A helical minibinder against an Imm51 family immunity protein

The target was an Imm51 family immunity protein from Propionibacterium acidifaciens, or possibly one domain of it: MILFHDGHTLSEPDPEAGDDQGCLTIQAGTCLKEVFASRADEGAEGSGDDWAALTRVLIDERAPELADRVELDPDAQELFVFSADTKALRRIRTLLERLVDDPEDARTLFSRAELA

The starting design was this 94-residue minibinder: NKELIAFLKELLAILKARVDEKLAQIEENKKEFSRQYAAYKAANGDKVSPEELKAKRREIRKGWTRIRDVLRDQARFLAAQHNLIEERLEKLEA

Predicted complex (target, then binder):
Amino acid sequence: MILFHDGHTLSEPDPEAGDDQGCLTIQAGTCLKEVFASRADEGAEGSGDDWAALTRVLIDERAPELADRVELDPDAQELFVFSADTKALRRIRTLLERLVDDPEDARTLFSRAELA
Amino acid sequence: NKELIAFLKELLAILKARVDEKLAQIEENKKEFSRQYAAYKAANGDKVSPEELKAKRREIRKGWTRIRDVLRDQARFLAAQHNLIEERLEKLEA
Repeated sequence: MILFHDGHTLSEPDPEAGDDQGCLTIQAGTCLKEVFASRADEGAEGSGDDWAALTRVLIDERAPELADRVELDPDAQELFVFSADTKALRRIRTLLERLVDDPEDARTLFSRAELA
Repeated sequence: NKELIAFLKELLAILKARVDEKLAQIEENKKEFSRQYAAYKAANGDKVSPEELKAKRREIRKGWTRIRDVLRDQARFLAAQHNLIEERLEKLEA
């Protein structure tokens, strides 16, 4: 029994219980450290803000139909992705997992991100 | 020893149930966050800026994530106990 692995979790909405917000959380400091370090001279630290910057360019370039279905809400240690659309959250999770598995692609994509 | 094996299997089931209780509490805690934020939006959403609304969500979220982390630690502890007993049971049944 292994719990809470991979630095992310997905909590689905439950409208019948008054919970119309799904949430994908991404824990900073777990993955892609080298990618964020590639822009350390510009202030990238792999924070929730940097994850938000990466996720924004990922959505804009590879799943632009999701841009209006999710809200990126960064903190220092986590990125929170809110949506009532569970499929959108699962798509973003899948796309981010692919970047984690392909750091060179992630580095190239992150090079185009707008840092906060 | 059949009696020890049966006891350990019963203990695994109890620990699994306690882990499941913690996971359910984590989910309910997230739902409570969502309800608190929805109530705030309903009462104040027309009276505050989008930035103030996000700031309030972040404030409420701190309560959610603090409790979530405590419950996660409790669930991890129970899962670790389950896994130690499971390992012992595997050796007894080998």

All structures and changes in binding here were computational predictions, and none was checked by measurement.

Let us begin with the site. The target offered a greasy patch at its N-terminus, made of Met1, Leu3 and Phe4, and a second on its strands, at Phe80 and Phe82. Along the strand patch lay the acidic Glu71, Asp73, Asp75 and Glu78, and a nearby loop carried Asp19, Asp20 and Gln21. The binder laid two helices across this surface, with helix 1 reaching the loop, helix 2 facing the acidic row, and both touching the greasy patches. Each mutant was compared with the best design so far, which we will call the template.

1. With L84E, the binder was predicted to bind the target more tightly. Position 84, on helix 2, made no lasting contact with the target as either leucine or glutamate, so the contacts did not explain the gain. Glutamate may simply suit a position facing solvent. This mutant became the template.

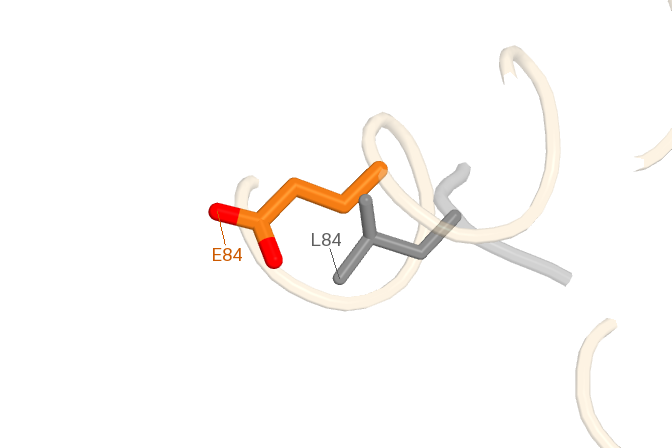
L84E, with no target residue near enough to draw; in the close-ups, the old side chain is gray, the new one orange and target residues blue. The close-ups each come from a single predicted structure, whose polar contacts are dashed; only those that persist from model to model count as bonds in the text.

2. R61G/R68Q sent predicted binding sharply down. On helix 2, Arg61 had formed salt bridges with the target's Asp73 and Asp75 while resting on Phe80, and Arg68 had paired with Glu78. The mutant could not be placed reliably on the target. Both mutations removed positive charge facing acids, and glycine also tends to destabilize a helix, but their shares could not be separated. The template stayed.

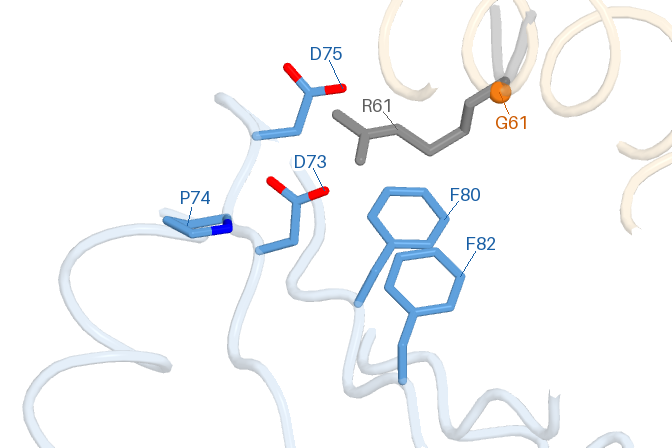
R61G, overlaid on the earlier pose, with target Asp73, Asp75 and Phe80.

3. Given E27D/K31A, the model expected diminished binding. On helix 1, Glu27 had only grazed the target's Ser11, and the shorter aspartate lost that touch. Lys31 had formed a salt bridge with the target's Asp14, whereas alanine lay against Asp19. Binder Lys30 and Arg35 picked up contacts with the target's loop, apparently too little to compensate. Neither mutation was kept.

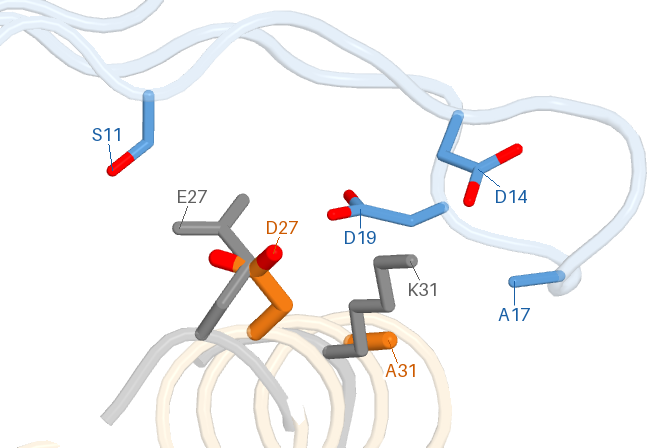
E27D/K31A beside target Ser11, Asp14 and Asp19.

4. The binder was next altered by K54R/T65V, and its modelled grip tightened. On helix 2, Arg54 kept the lysine's salt bridge to the target's Glu71. Val65 sat on the target's Phe80 as threonine had, with a methyl replacing the hydroxyl, plausibly a better match for an aromatic ring. Elsewhere, binder Phe33 and Tyr37 settled against the target's Gln21 and Lys41 paired with Asp20, while Lys31 lost its bridge to Asp14. Neither mutation could be credited alone, and both entered the template.

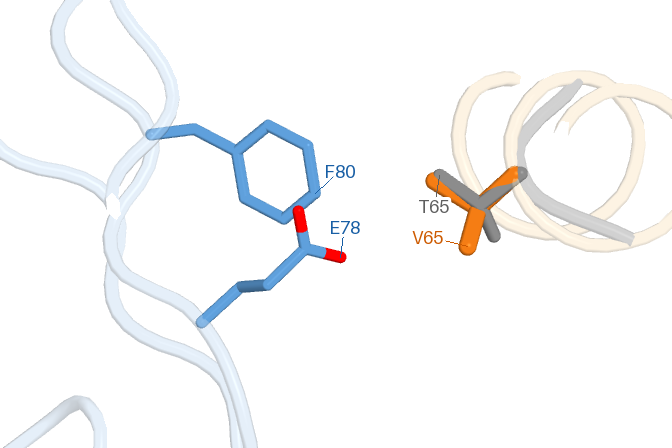
T65V beside target Glu78 and Phe80.

5. Judged against that template, the predicted hold of V19M/R57F was far looser. Val19, on helix 1, had touched the target's Met1. Arg57, on helix 2, had hydrogen-bonded to the target's Gln21, paired with Glu71 and leaned on Phe82. No trustworthy pose emerged. Phenylalanine could offer packing but neither polar interaction, and the longer methionine may have added crowding. The pair was dropped.

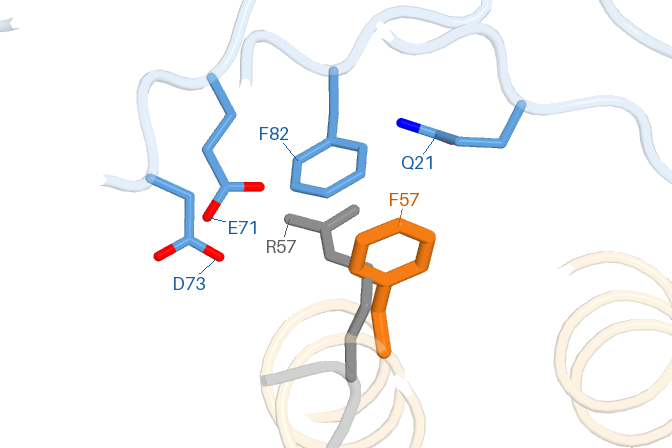
R57F among target Gln21, Glu71, Asp73 and Phe82.

6. F33L/V65L was expected to weaken the complex greatly. Phe33, on helix 1, had rested on the target's Gln21 and Phe82, and Val65 on Phe80. The mutant's position on the target was uncertain. Both sites stayed hydrophobic, so shape probably mattered: leucine lacks the flat ring of phenylalanine and reaches farther than valine. The template was unchanged.

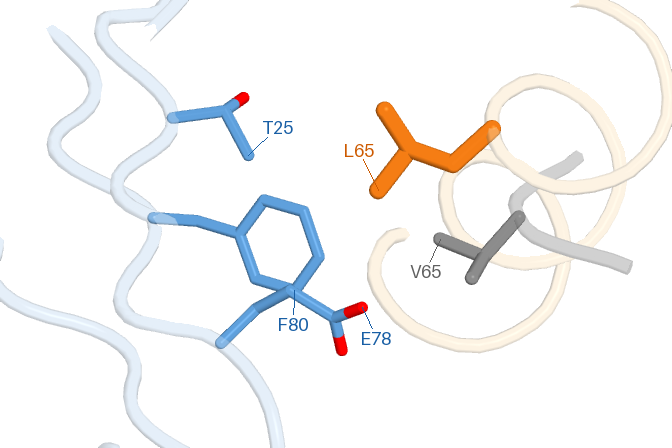
V65L beside target Thr25, Glu78 and Phe80.

7. With Y37F/H82F, the binder appeared in the model to bind less tightly. Tyr37, on helix 1, had lain against the target's Gln21, and without its hydroxyl the ring no longer stayed in contact. At binder position 82, on helix 2, phenylalanine touched the target's Met1 just as histidine had. The visible loss was thus at 37, although either mutation could have contributed. Neither was retained.

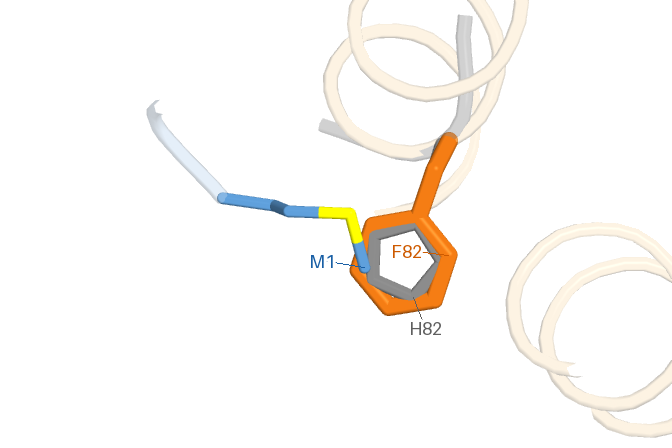
H82F beside target Met1.

8. K30M brought predicted binding far below the template's. Lys30, on helix 1, had touched the target's Ser11, paired with Asp19 and hydrogen-bonded to the backbone of Gln21. Methionine, similar in length but uncharged, kept only the Ser11 contact. Binder Phe33 also left the target's Gln21, and Trp64 left Cys23 and Phe82. Because this mutation came alone, we can infer that the lysine's charged tip helped seat the surrounding interface. Lys30 stayed.

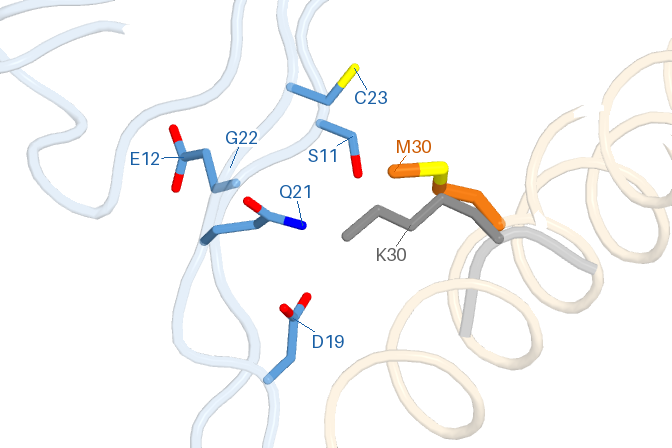
K30M among target Ser11, Asp19, Gln21 and Cys23.

9. Given R76Q/E87A, the model expected improved binding. On helix 2, Gln76 lay against the target's Phe4 as the arginine had, and position 87 had no lasting contact before or after. Binder Arg61 gained packing against the target's Asp75. Arg76 had formed no salt bridge, so its charge was probably dispensable, but the contacts said little about the gain or which mutation produced it. Both joined the template.

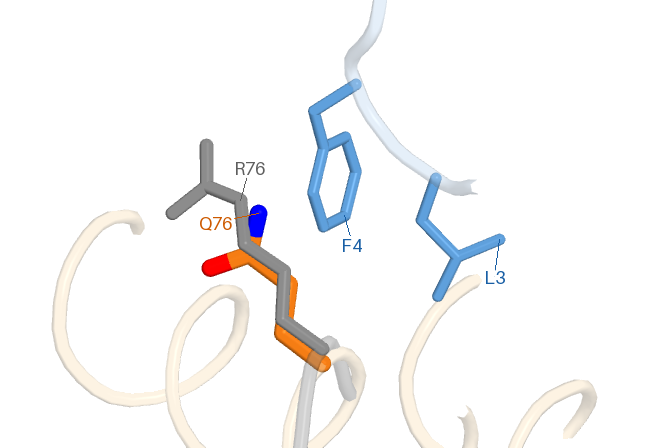
R76Q beside target Leu3 and Phe4.

10. The binder was then altered by R57P/R58L, and its predicted grip loosened greatly. Arg57 had linked the target's Gln21, Glu71 and Phe82, and its neighbour Arg58 had paired with Asp73. No dependable complex was obtained. Both charges were gone, and proline, which cannot donate a backbone hydrogen bond, probably disturbed helix 2 as well. The template stood.

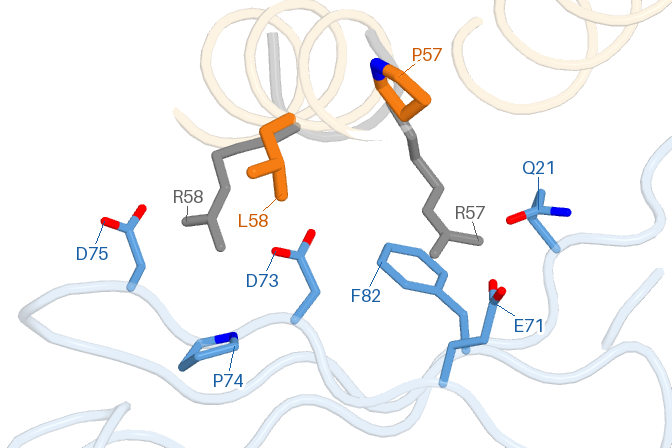
R57P/R58L, overlaid on the earlier pose, with target Gln21, Glu71, Asp73 and Phe82.

11. Against the template, K30N/V65T had a much looser predicted hold. Lys30 had reached the target's Asp19 and Gln21 backbone, and Val65 had covered Phe80; the mutant found no convincing pose. Earlier designs had docked with threonine at 65, so suspicion fell mainly on the short, neutral Asn30, in keeping with K30M. Both mutations were discarded.

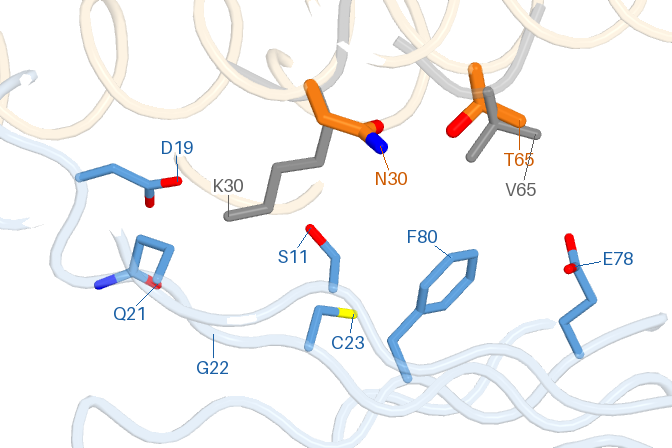
K30N/V65T, overlaid on the earlier pose, with target Ser11, Asp19, Gln21 and Phe80.

12. R61Y was expected to weaken the complex severely. Arg61 had paired with the target's Asp73 and Asp75 and had also lain against Phe80 and Phe82. With tyrosine there, the binder could not be positioned with confidence. This lone mutation suggested that a ring could not replace a flexible side chain whose stem covers aromatics while its charged end meets acids. Arg61 remained.

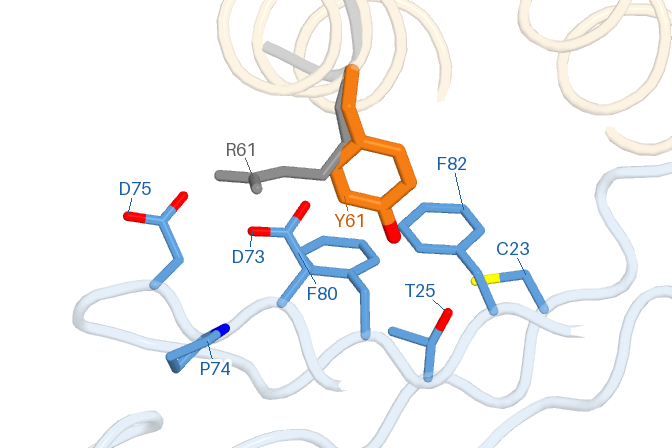
R61Y, overlaid on the earlier pose, with target Asp73, Asp75, Phe80 and Phe82.

13. With R72Y/Q76A, the binder was predicted to bind far less tightly. Arg72 and Gln76, a turn apart on helix 2, had both flanked the target's Phe4. The model settled on no reliable arrangement. Tyrosine may have been too rigid and alanine too short to cradle that ring, though neither was tested alone. The template was kept.

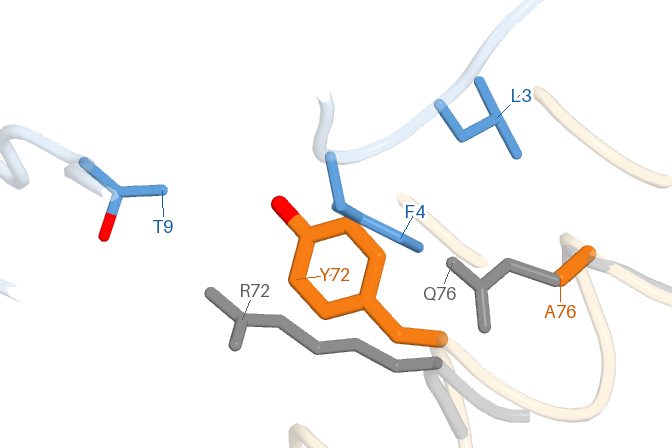
R72Y/Q76A, overlaid on the earlier pose, with target Leu3, Phe4 and Thr9.

14. R35V/W64V took predicted binding steeply down. Arg35, on helix 1, had no lasting target contact in the template, whereas Trp64, on helix 2, had spread across the target's Cys23, Phe80 and Phe82. The mutant's pose was unreliable. Losing that broad ring was the likelier cause, since valine could cover little of the same surface. Neither mutation went forward.

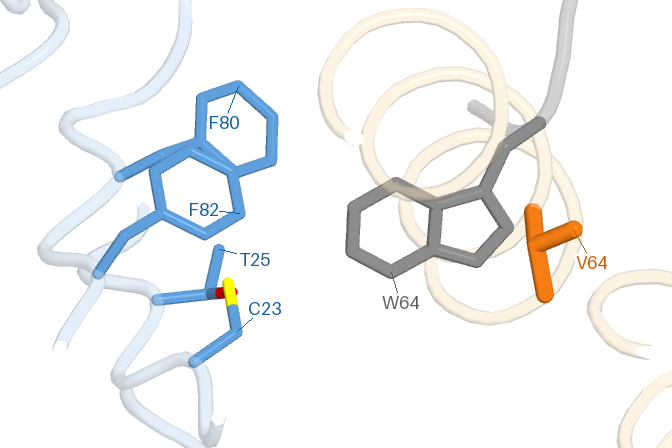
W64V among target Cys23, Thr25, Phe80 and Phe82.

15. Given K16Q/F33Y, the model expected greatly diminished binding. On helix 1, Gln16 only brushed the target's Met1, where lysine had packed. Tyr33 kept the target's Phe82 but lost Gln21. Binder Tyr37 and Arg57 also let go of Gln21, and Lys41 of Asp20, despite new contacts from Lys31 to Asp14 and from Arg57 to Asp73. The added hydroxyl may have displaced the target's loop, though K16Q could share the blame. The template held.

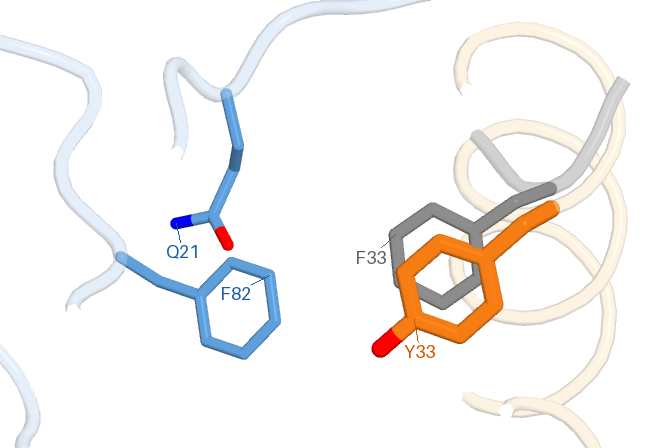
F33Y beside target Gln21 and Phe82.

16. The binder was altered by F33Y/R61Q, and its modelled grip became much looser. Phe33 had touched the target's Gln21 and Phe82, and Arg61 had joined Asp73 and Asp75 to the aromatic patch. No credible pose remained. Since the previous Tyr33 mutant had still docked, losing the charge and reach of Arg61 probably added to the damage. The pair was set aside.

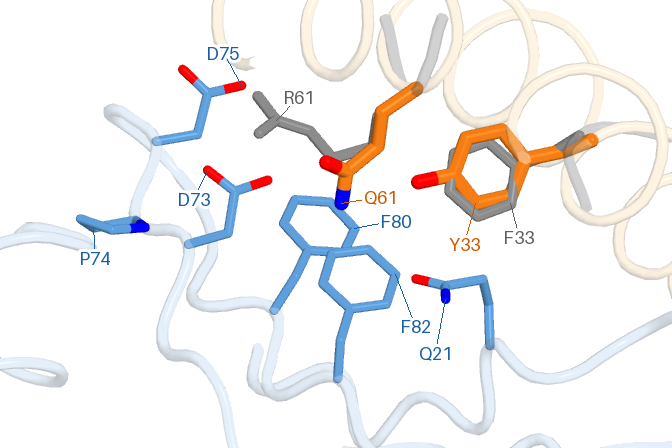
F33Y/R61Q, overlaid on the earlier pose, with target Gln21, Asp73, Asp75 and Phe82.

17. Judged against the template, R57N had a far looser predicted hold. Arg57 had spanned the target's Gln21, Glu71 and Phe82. Asn57 instead hydrogen-bonded to Asp19 and touched Gln21, with the binder in a different pose. This single mutation suggested that the arginine helped fix the binder's position, and that a short amide could not do the same. It was not adopted.

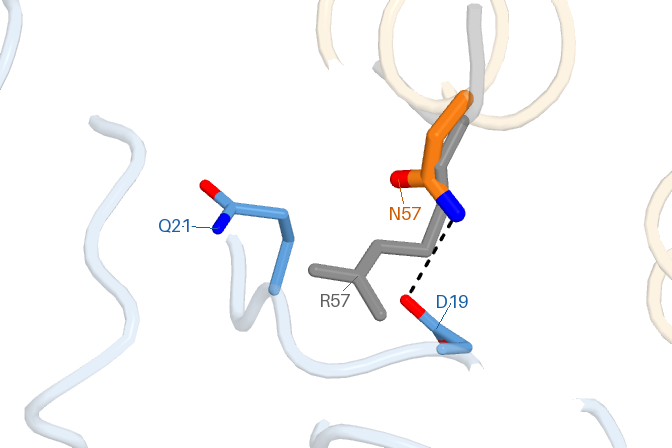
R57N with target Asp19 and Gln21, the old binder overlaid on the new pose.

18. F33I/R57K was expected to weaken the complex greatly. Binder Phe33 and Arg57 had both contacted the target's Gln21 and Phe82, and the mutant could not be docked convincingly. Lysine kept the charge but lacked arginine's flat, hydrogen-bonding head, while isoleucine gave up the ring. Either could have been responsible, and the template stayed.

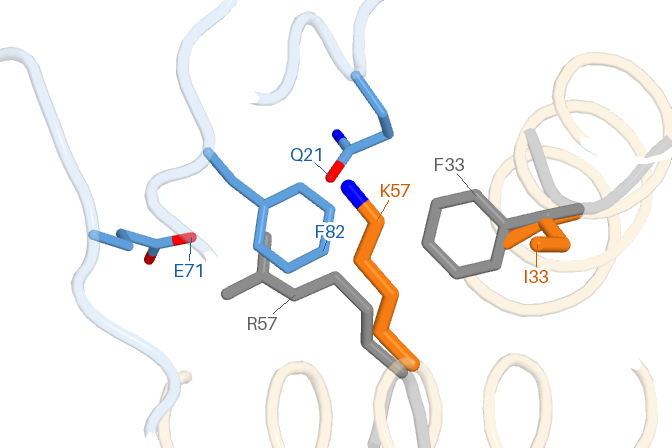
F33I/R57K, overlaid on the earlier pose, with target Gln21, Glu71 and Phe82.

19. With R61V/A75Q, the binder was predicted to bind much less tightly. Valine could not reproduce the salt bridges from Arg61 to the target's Asp73 and Asp75. Farther along helix 2, Ala75 had sat against the target's Phe4, where glutamine may not have fitted. The pose was again uncertain. Since R61Y alone had been so costly, this result said little about position 75. Neither mutation was kept.

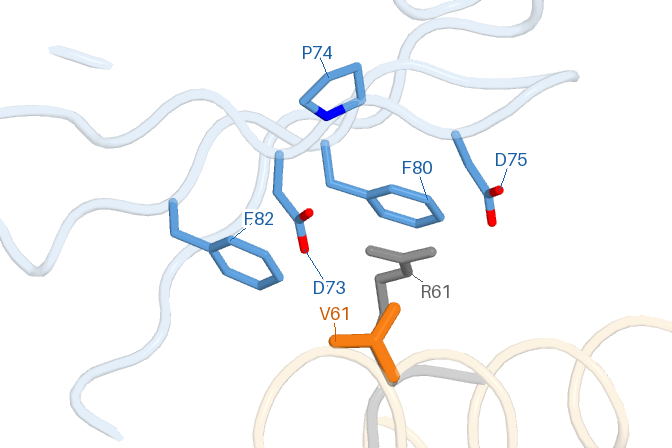
R61V, overlaid on the earlier pose, with target Asp73, Asp75, Phe80 and Phe82.

The best design overall was therefore mutant 9, carrying K54R/T65V/R76Q/L84E/E87A: NKELIAFLKELLAILKARVDEKLAQIEENKKEFSRQYAAYKAANGDKVSPEELRAKRREIRKGWVRIRDVLRDQAQFLAAQHNEIEARLEKLEA

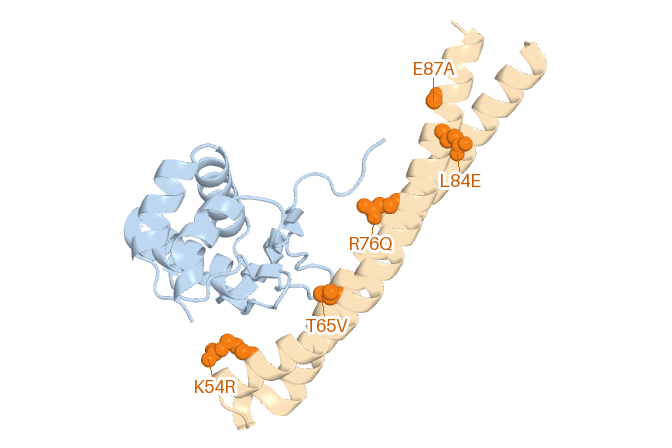
The final complex, with the target pale blue, the binder pale orange and side chains that differ from the start as orange spheres.

Its predicted binding was far better than that of the starting design, and its interface was modelled with confidence.

So what did this target want? The predictions favored long, positively charged binder side chains that also pack: Lys30 toward the target's Asp19 and Gln21, Arg57 between Gln21, Glu71 and Phe82, and Arg61 between Asp73, Asp75 and the aromatic patch. These had the clearest support, since a single neutral replacement at each caused a large predicted loss. Binder Arg58, Arg68 and Lys41 supplied further salt bridges, though none was tested alone.

On less direct evidence, the predictions favored close-fitting hydrophobic groups over the target's Phe80 and Phe82, namely binder Phe33, Trp64 and the compact Val65, with Tyr37 against Gln21. Around the target's Met1, Leu3 and Phe4, they favored keeping snug packing from residues such as binder Val19, Arg72 and Ala75, with neutral glutamine accepted at 76. What they argued against was removing charge opposite the acidic row or Asp19, putting glycine or proline into helix 2, and assuming that any hydrophobic side chain could stand in for another.